Biochemist: A tryptophan on a target helix, with acidic residues close by, stands out at this site on the chi subunit of DNA polymerase III from Pseudomonadota. We start with an 85-residue minibinder.

Target: MRVDFYEMGGRFTDPLYVAGVLVSKAWPATRDIAIVGTPADLAKLDDQLWEMPEGRFLPHERGASSAPIRLLDAAPDEADILINLDPASPLPDGRFQRVLEIVPPDEALKRKLRERWMAWKERGAELQHHVLK

Starting binder: QKMSKSEQYFLYIIIFARKIEKRIEKAKKSKNSEEEAEKDEKIMKLKAKQIEELVKKLDESNKEEALEIIEALKKEYLEYKKKKK

Folding the sequences together gives this model.
């Protein structure tokens, strides 16, 4: 299992925009995408995925549905890609090909993400770090 | 159980329909600016063109139902625009 950490910087100031870009690049080649976040973040992301990408409909829904892009308040038992918007959430126990951890610019959250990096490493995940600029 | 491509496209059309219904209800309850309404209408029109192309790819059994769903959405949207005046 691969875990990618996306550190936000430069023009990437909104973690929900970053999640939207990641989803739009992955779908439809990746057929089962789950996004985990707080209810407030998921409500905003639901609107953003309607608006972006311009000219494409990304089939997404909030809740446990058969949609290829699911917005969930807890990690599912499995998906092809899991995108995490909430560094305070527990590490998922499910089966994923990739986990994408989005690192917002807040210093307290950066500390939690370092803890998540170590926890993923202890689980034997292949880790990569990306600096967005 | 894997879905056929036709079944997948039909699901996407259903999800689209749910999005449109929710956005119409939201617009009825809030006082969107004219700019916000024009922006959302442009988005709906662009995505609707993509959805109409998916309808062409459906098996005949699902195509008729999909066309009924799309026609119902068009009527609901037109009624919403009339009542806004």

Structural biologist: That is the target's W50, which both helix 1 and helix 2 of the binder touch. Every structure and binding effect we discuss is computed, with none measured. Each variant is compared with the reference, the best design so far.

Biochemist: What does R23K do in the binder's helix 1?

Structural biologist: It is predicted to be neutral. Like arginine, lysine forms a salt bridge with the target's D47 and rests against W50, so either long, positive side chain seems to serve.

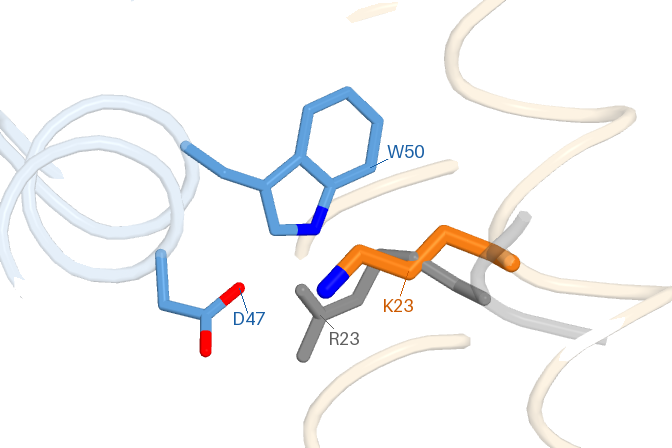
R23K beside target D47 and W50, with the old side chain gray, the new one orange and target residues blue. These views use one predicted model apiece and draw its polar contacts as dashes; only those that persist from model to model count as bonds in the text.

Biochemist: And I15Q/F16W, on the same helix?

Structural biologist: That variant underperforms badly in silico. In the reference, I15 lies against target F57, P59, E61 and A67, and F16 against W50 and F57. The variant has no reliable placement, so added polarity, added bulk or both could be responsible.

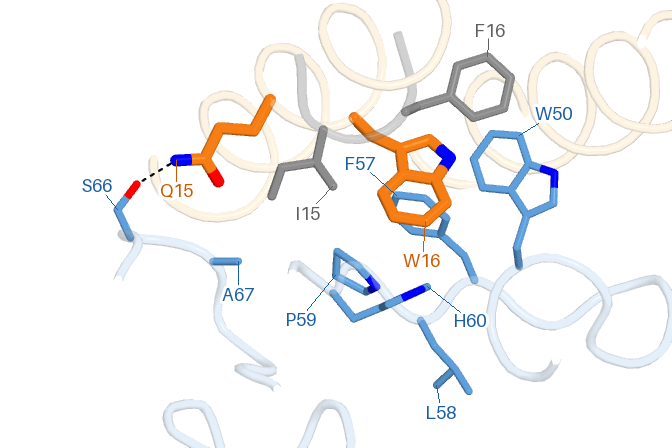
I15Q/F16W near target W50, F57, P59 and A67.

Biochemist: What about Q50Y in the binder's helix 2?

Structural biologist: It outperforms the reference in silico and is carried forward. Tyrosine gives up glutamine's hydrogen bond to the backbone of target F57 but still packs against R56 and F57. Its broad ring may cover them better.

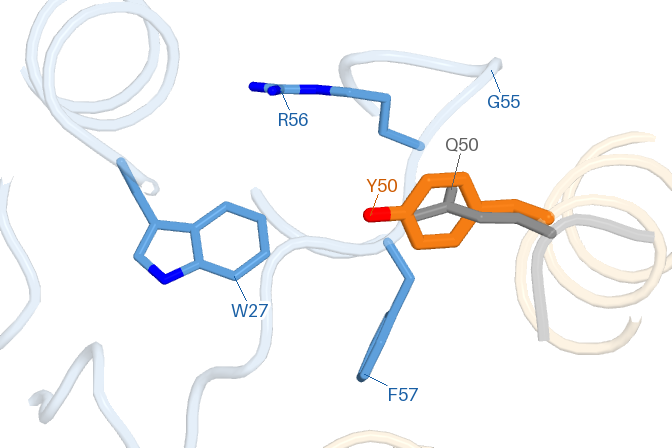
Q50Y beside target R56 and F57.

Biochemist: How does I15S fare in helix 1?

Structural biologist: It is predicted to be strongly deleterious. Serine still touches target F57 and P59 but loses E61 and A67. A small, polar side chain probably leaves this patch underfilled.

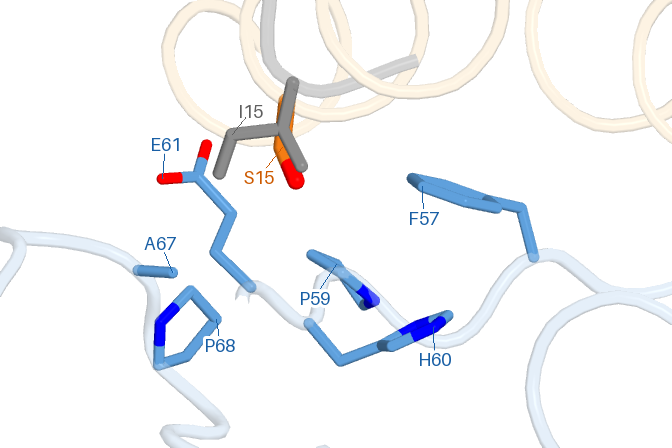
I15S with target F57, P59, E61 and A67.

Biochemist: And Y12D/I15V, both in helix 1?

Structural biologist: The pair is predicted to be beneficial and joins Y50 in the reference. D12 keeps tyrosine's contacts with target W27 and P59, drops P68, and gains a salt bridge to R31. V15 retains all of isoleucine's partners, and binder L11 now reaches P68. The charge pairing is a plausible cause, but neither replacement is seen alone.

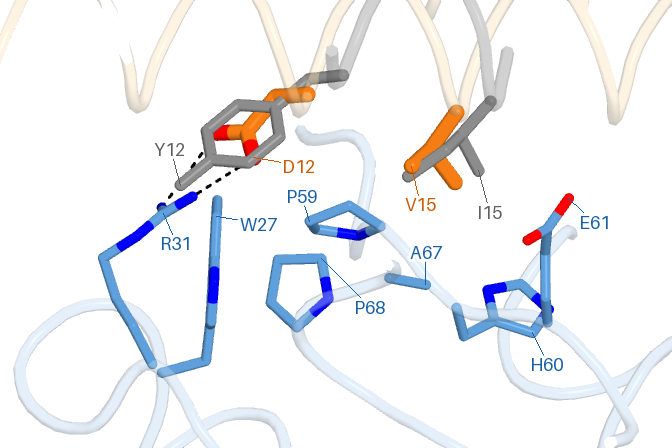
Y12D/I15V among target W27, R31, P59 and A67.

Biochemist: What happens with R23Q?

Structural biologist: It underperforms by a wide margin in silico, with no dependable binding arrangement. Glutamine cannot form the salt bridge to target D47. Since lysine is tolerated, the positive charge probably matters.

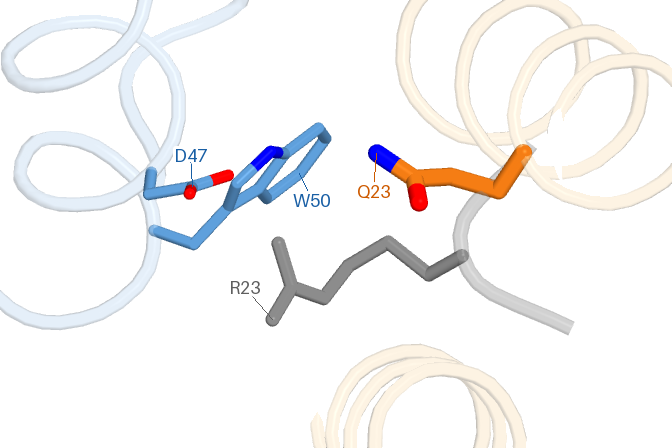
R23Q beside target D47 and W50.

Biochemist: And Q8P/R23N in helix 1?

Structural biologist: The predicted effect is strongly deleterious. P8 preserves glutamine's packing and backbone hydrogen bond with target R31. N23, however, loses D47 and only grazes W50, while binder D40 loses its hydrogen bond to W50. That fits a need for charge at position 23, though proline may contribute.

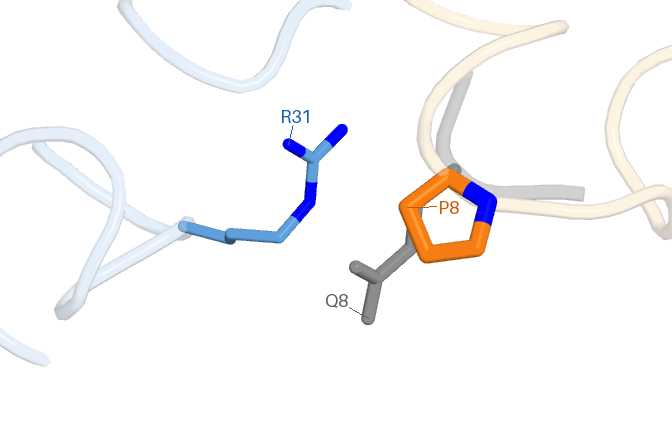
Q8P beside target R31.

Biochemist: What does D40S/K47I do in helix 2?

Structural biologist: It greatly underperforms the reference in silico. Serine loses D40's hydrogen bond to target W50. Isoleucine still touches W50 and F57, but cannot replace the hydrogen bonds from binder K47 to the backbone of target W50, P53 and R56. Either loss could be costly.

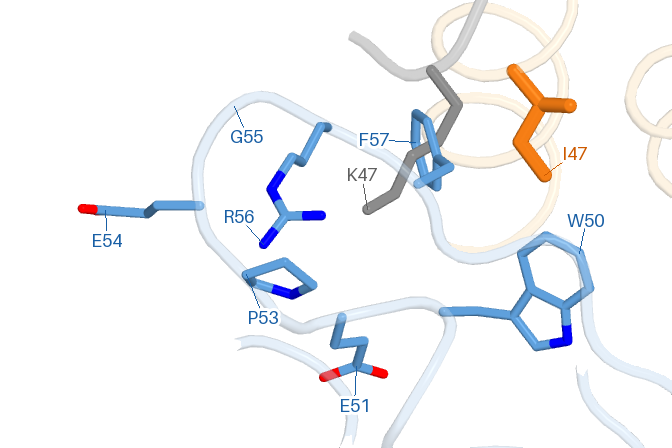
K47I with target W50, P53, R56 and F57.

Biochemist: And K39R, also in helix 2?

Structural biologist: That one is predicted to be neutral, so K39 stays. Both side chains form a salt bridge with the target's E51, which seems to accept either positive group.

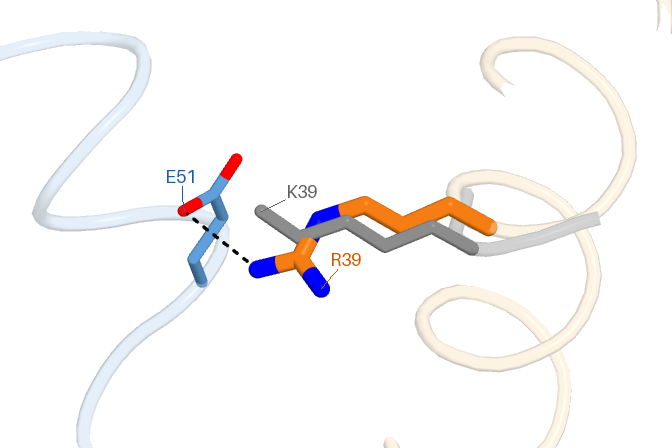
K39R beside target E51.

Biochemist: What about V15I/I51M, one replacement in each helix?

Structural biologist: Together they underperform in silico. I15 has the same partners as valine, and M51 touches target F57 as isoleucine does. Elsewhere, binder L11 loses target S66 and P68, and binder K47 stops packing against R56. The fit may shift, but neither replacement can be singled out.

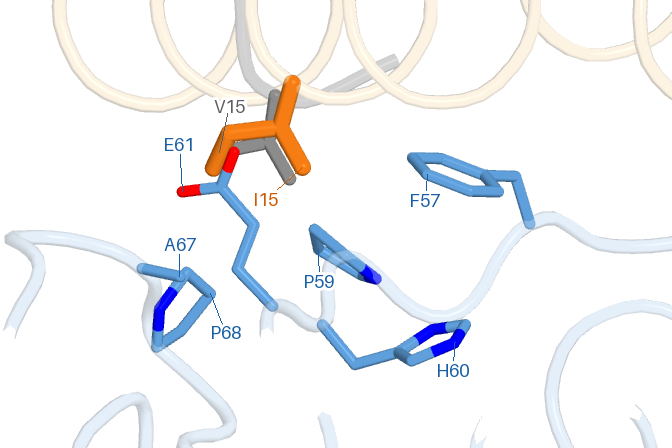
V15I with target F57, P59, E61 and A67.

Biochemist: How does D12A/F16H compare?

Structural biologist: It is predicted to be highly deleterious. Alanine keeps only target P59, giving up W27 and the R31 salt bridge. Histidine hydrogen-bonds to the F57 backbone and touches F57, L58 and P59, but leaves W50. The new contacts apparently cannot offset the combined losses.

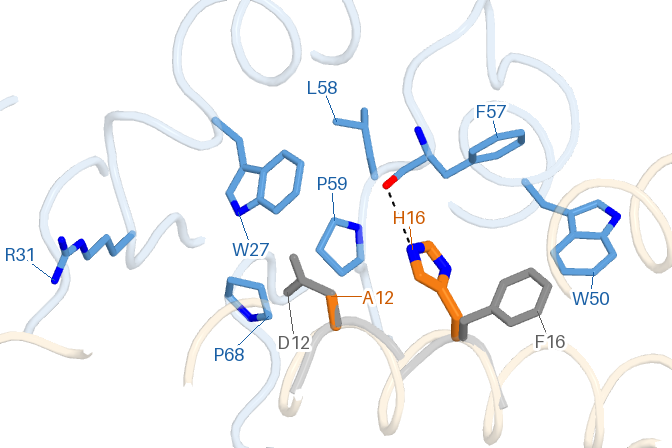
D12A/F16H near target W27, R31, W50 and F57.

Biochemist: And M44E/Y50N in helix 2?

Structural biologist: This variant underperforms severely in silico and has no trustworthy pose. In the reference, M44 packs against target W50, and binder Y50 against R56 and F57. Adding negative charge near an acidic helix could hurt, as could removing the ring.

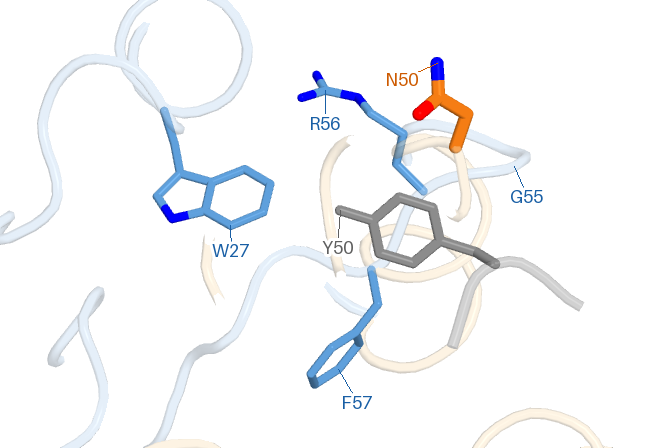
Y50N laid onto the earlier design's pose, beside target R56 and F57.

Biochemist: What about Y50L by itself?

Structural biologist: Leucine is predicted to be strongly deleterious, again without a reliable pose. Hydrophobicity alone seems insufficient beside target R56 and F57. Glutamine and tyrosine both give a defined interface, so reach or a polar tip may matter.

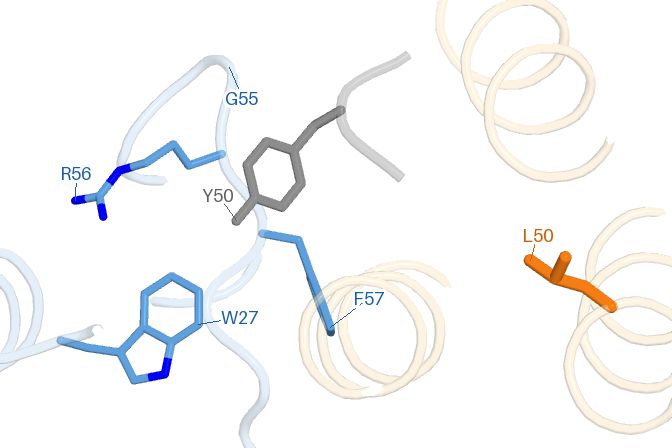
Y50L laid onto the earlier design's pose, beside target R56 and F57.

Biochemist: Back in helix 1, what does F16A do?

Structural biologist: It underperforms the reference in silico. Phenylalanine spans target W50 and F57, whereas alanine touches only F57. Binder K19 also loses its hydrogen bond to target H60. The ring probably fills the space between the two aromatics.

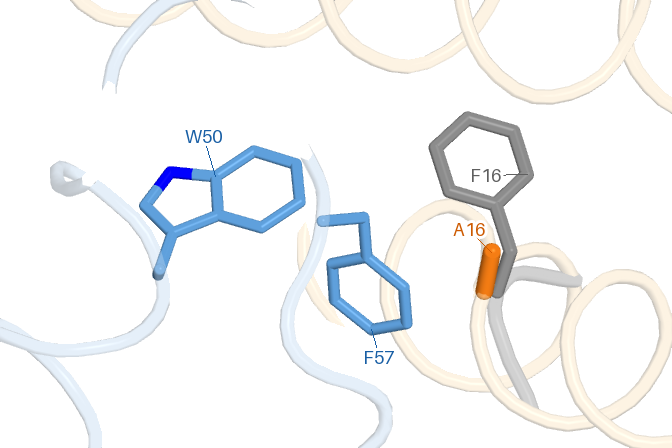
F16A with target W50 and F57.

Biochemist: And F16Q?

Structural biologist: The prediction is deleterious, and by a large margin. Glutamine trades packing against target W50 and F57 for a hydrogen bond to the F57 backbone, while binder V15 and K19 lose F57. As histidine also suggests, a polar group may suit this spot even less than a small nonpolar one.

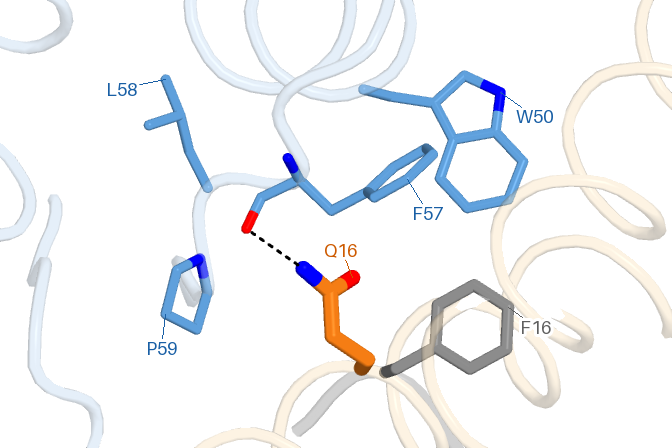
F16Q with target W50, F57, L58 and P59.

Biochemist: What about R18L on that helix?

Structural biologist: It underperforms heavily in silico, and its placement is uncertain. R18 both packs against target E61 and forms a salt bridge with it. Leucine offers that carboxylate no charged partner, which is a likely explanation.

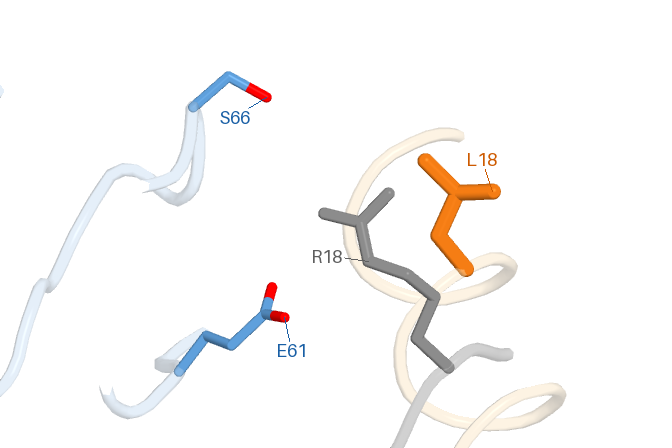
R18L near target E61 and S66.

Biochemist: Which design is best overall?

Structural biologist: Y12D/I15V/Q50Y, which far outperforms the starting binder in silico and has a confidently predicted interface.

Final binder: QKMSKSEQYFLDIIVFARKIEKRIEKAKKSKNSEEEAEKDEKIMKLKAKYIEELVKKLDESNKEEALEIIEALKKEYLEYKKKKK

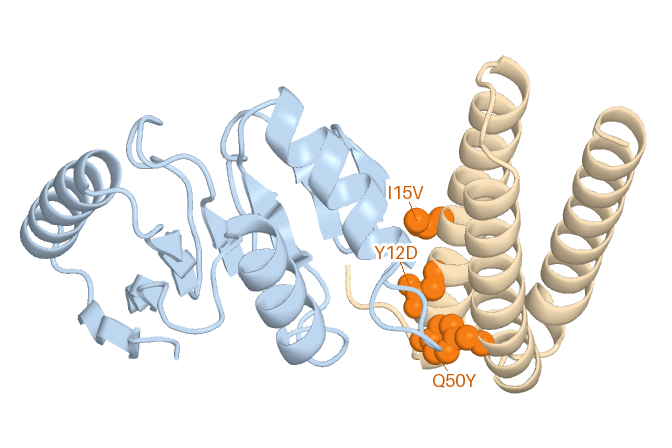
The whole final complex, with the target pale blue, the binder pale orange and side chains that differ from the start as orange spheres.

Biochemist: So what does this target want from a binder?

Structural biologist: The predictions favor nonpolar packing around target W50, F57 and P59: phenylalanine at binder position 16, a branched hydrophobic residue such as valine at 15, and tyrosine at 50, against R56 and F57. Around that core they favor complementary charges, with arginine at 18 for target E61 and arginine or lysine at 23 and 39 for D47 and E51. Binder D12, facing R31, and the hydrogen bonds from binder D40 and K47 look worth keeping, though that evidence comes only from paired replacements. The predictions argue against polar residues at 15 or 16, alanine at 16, leucine at 50, and removing the positive charge at 18 or 23.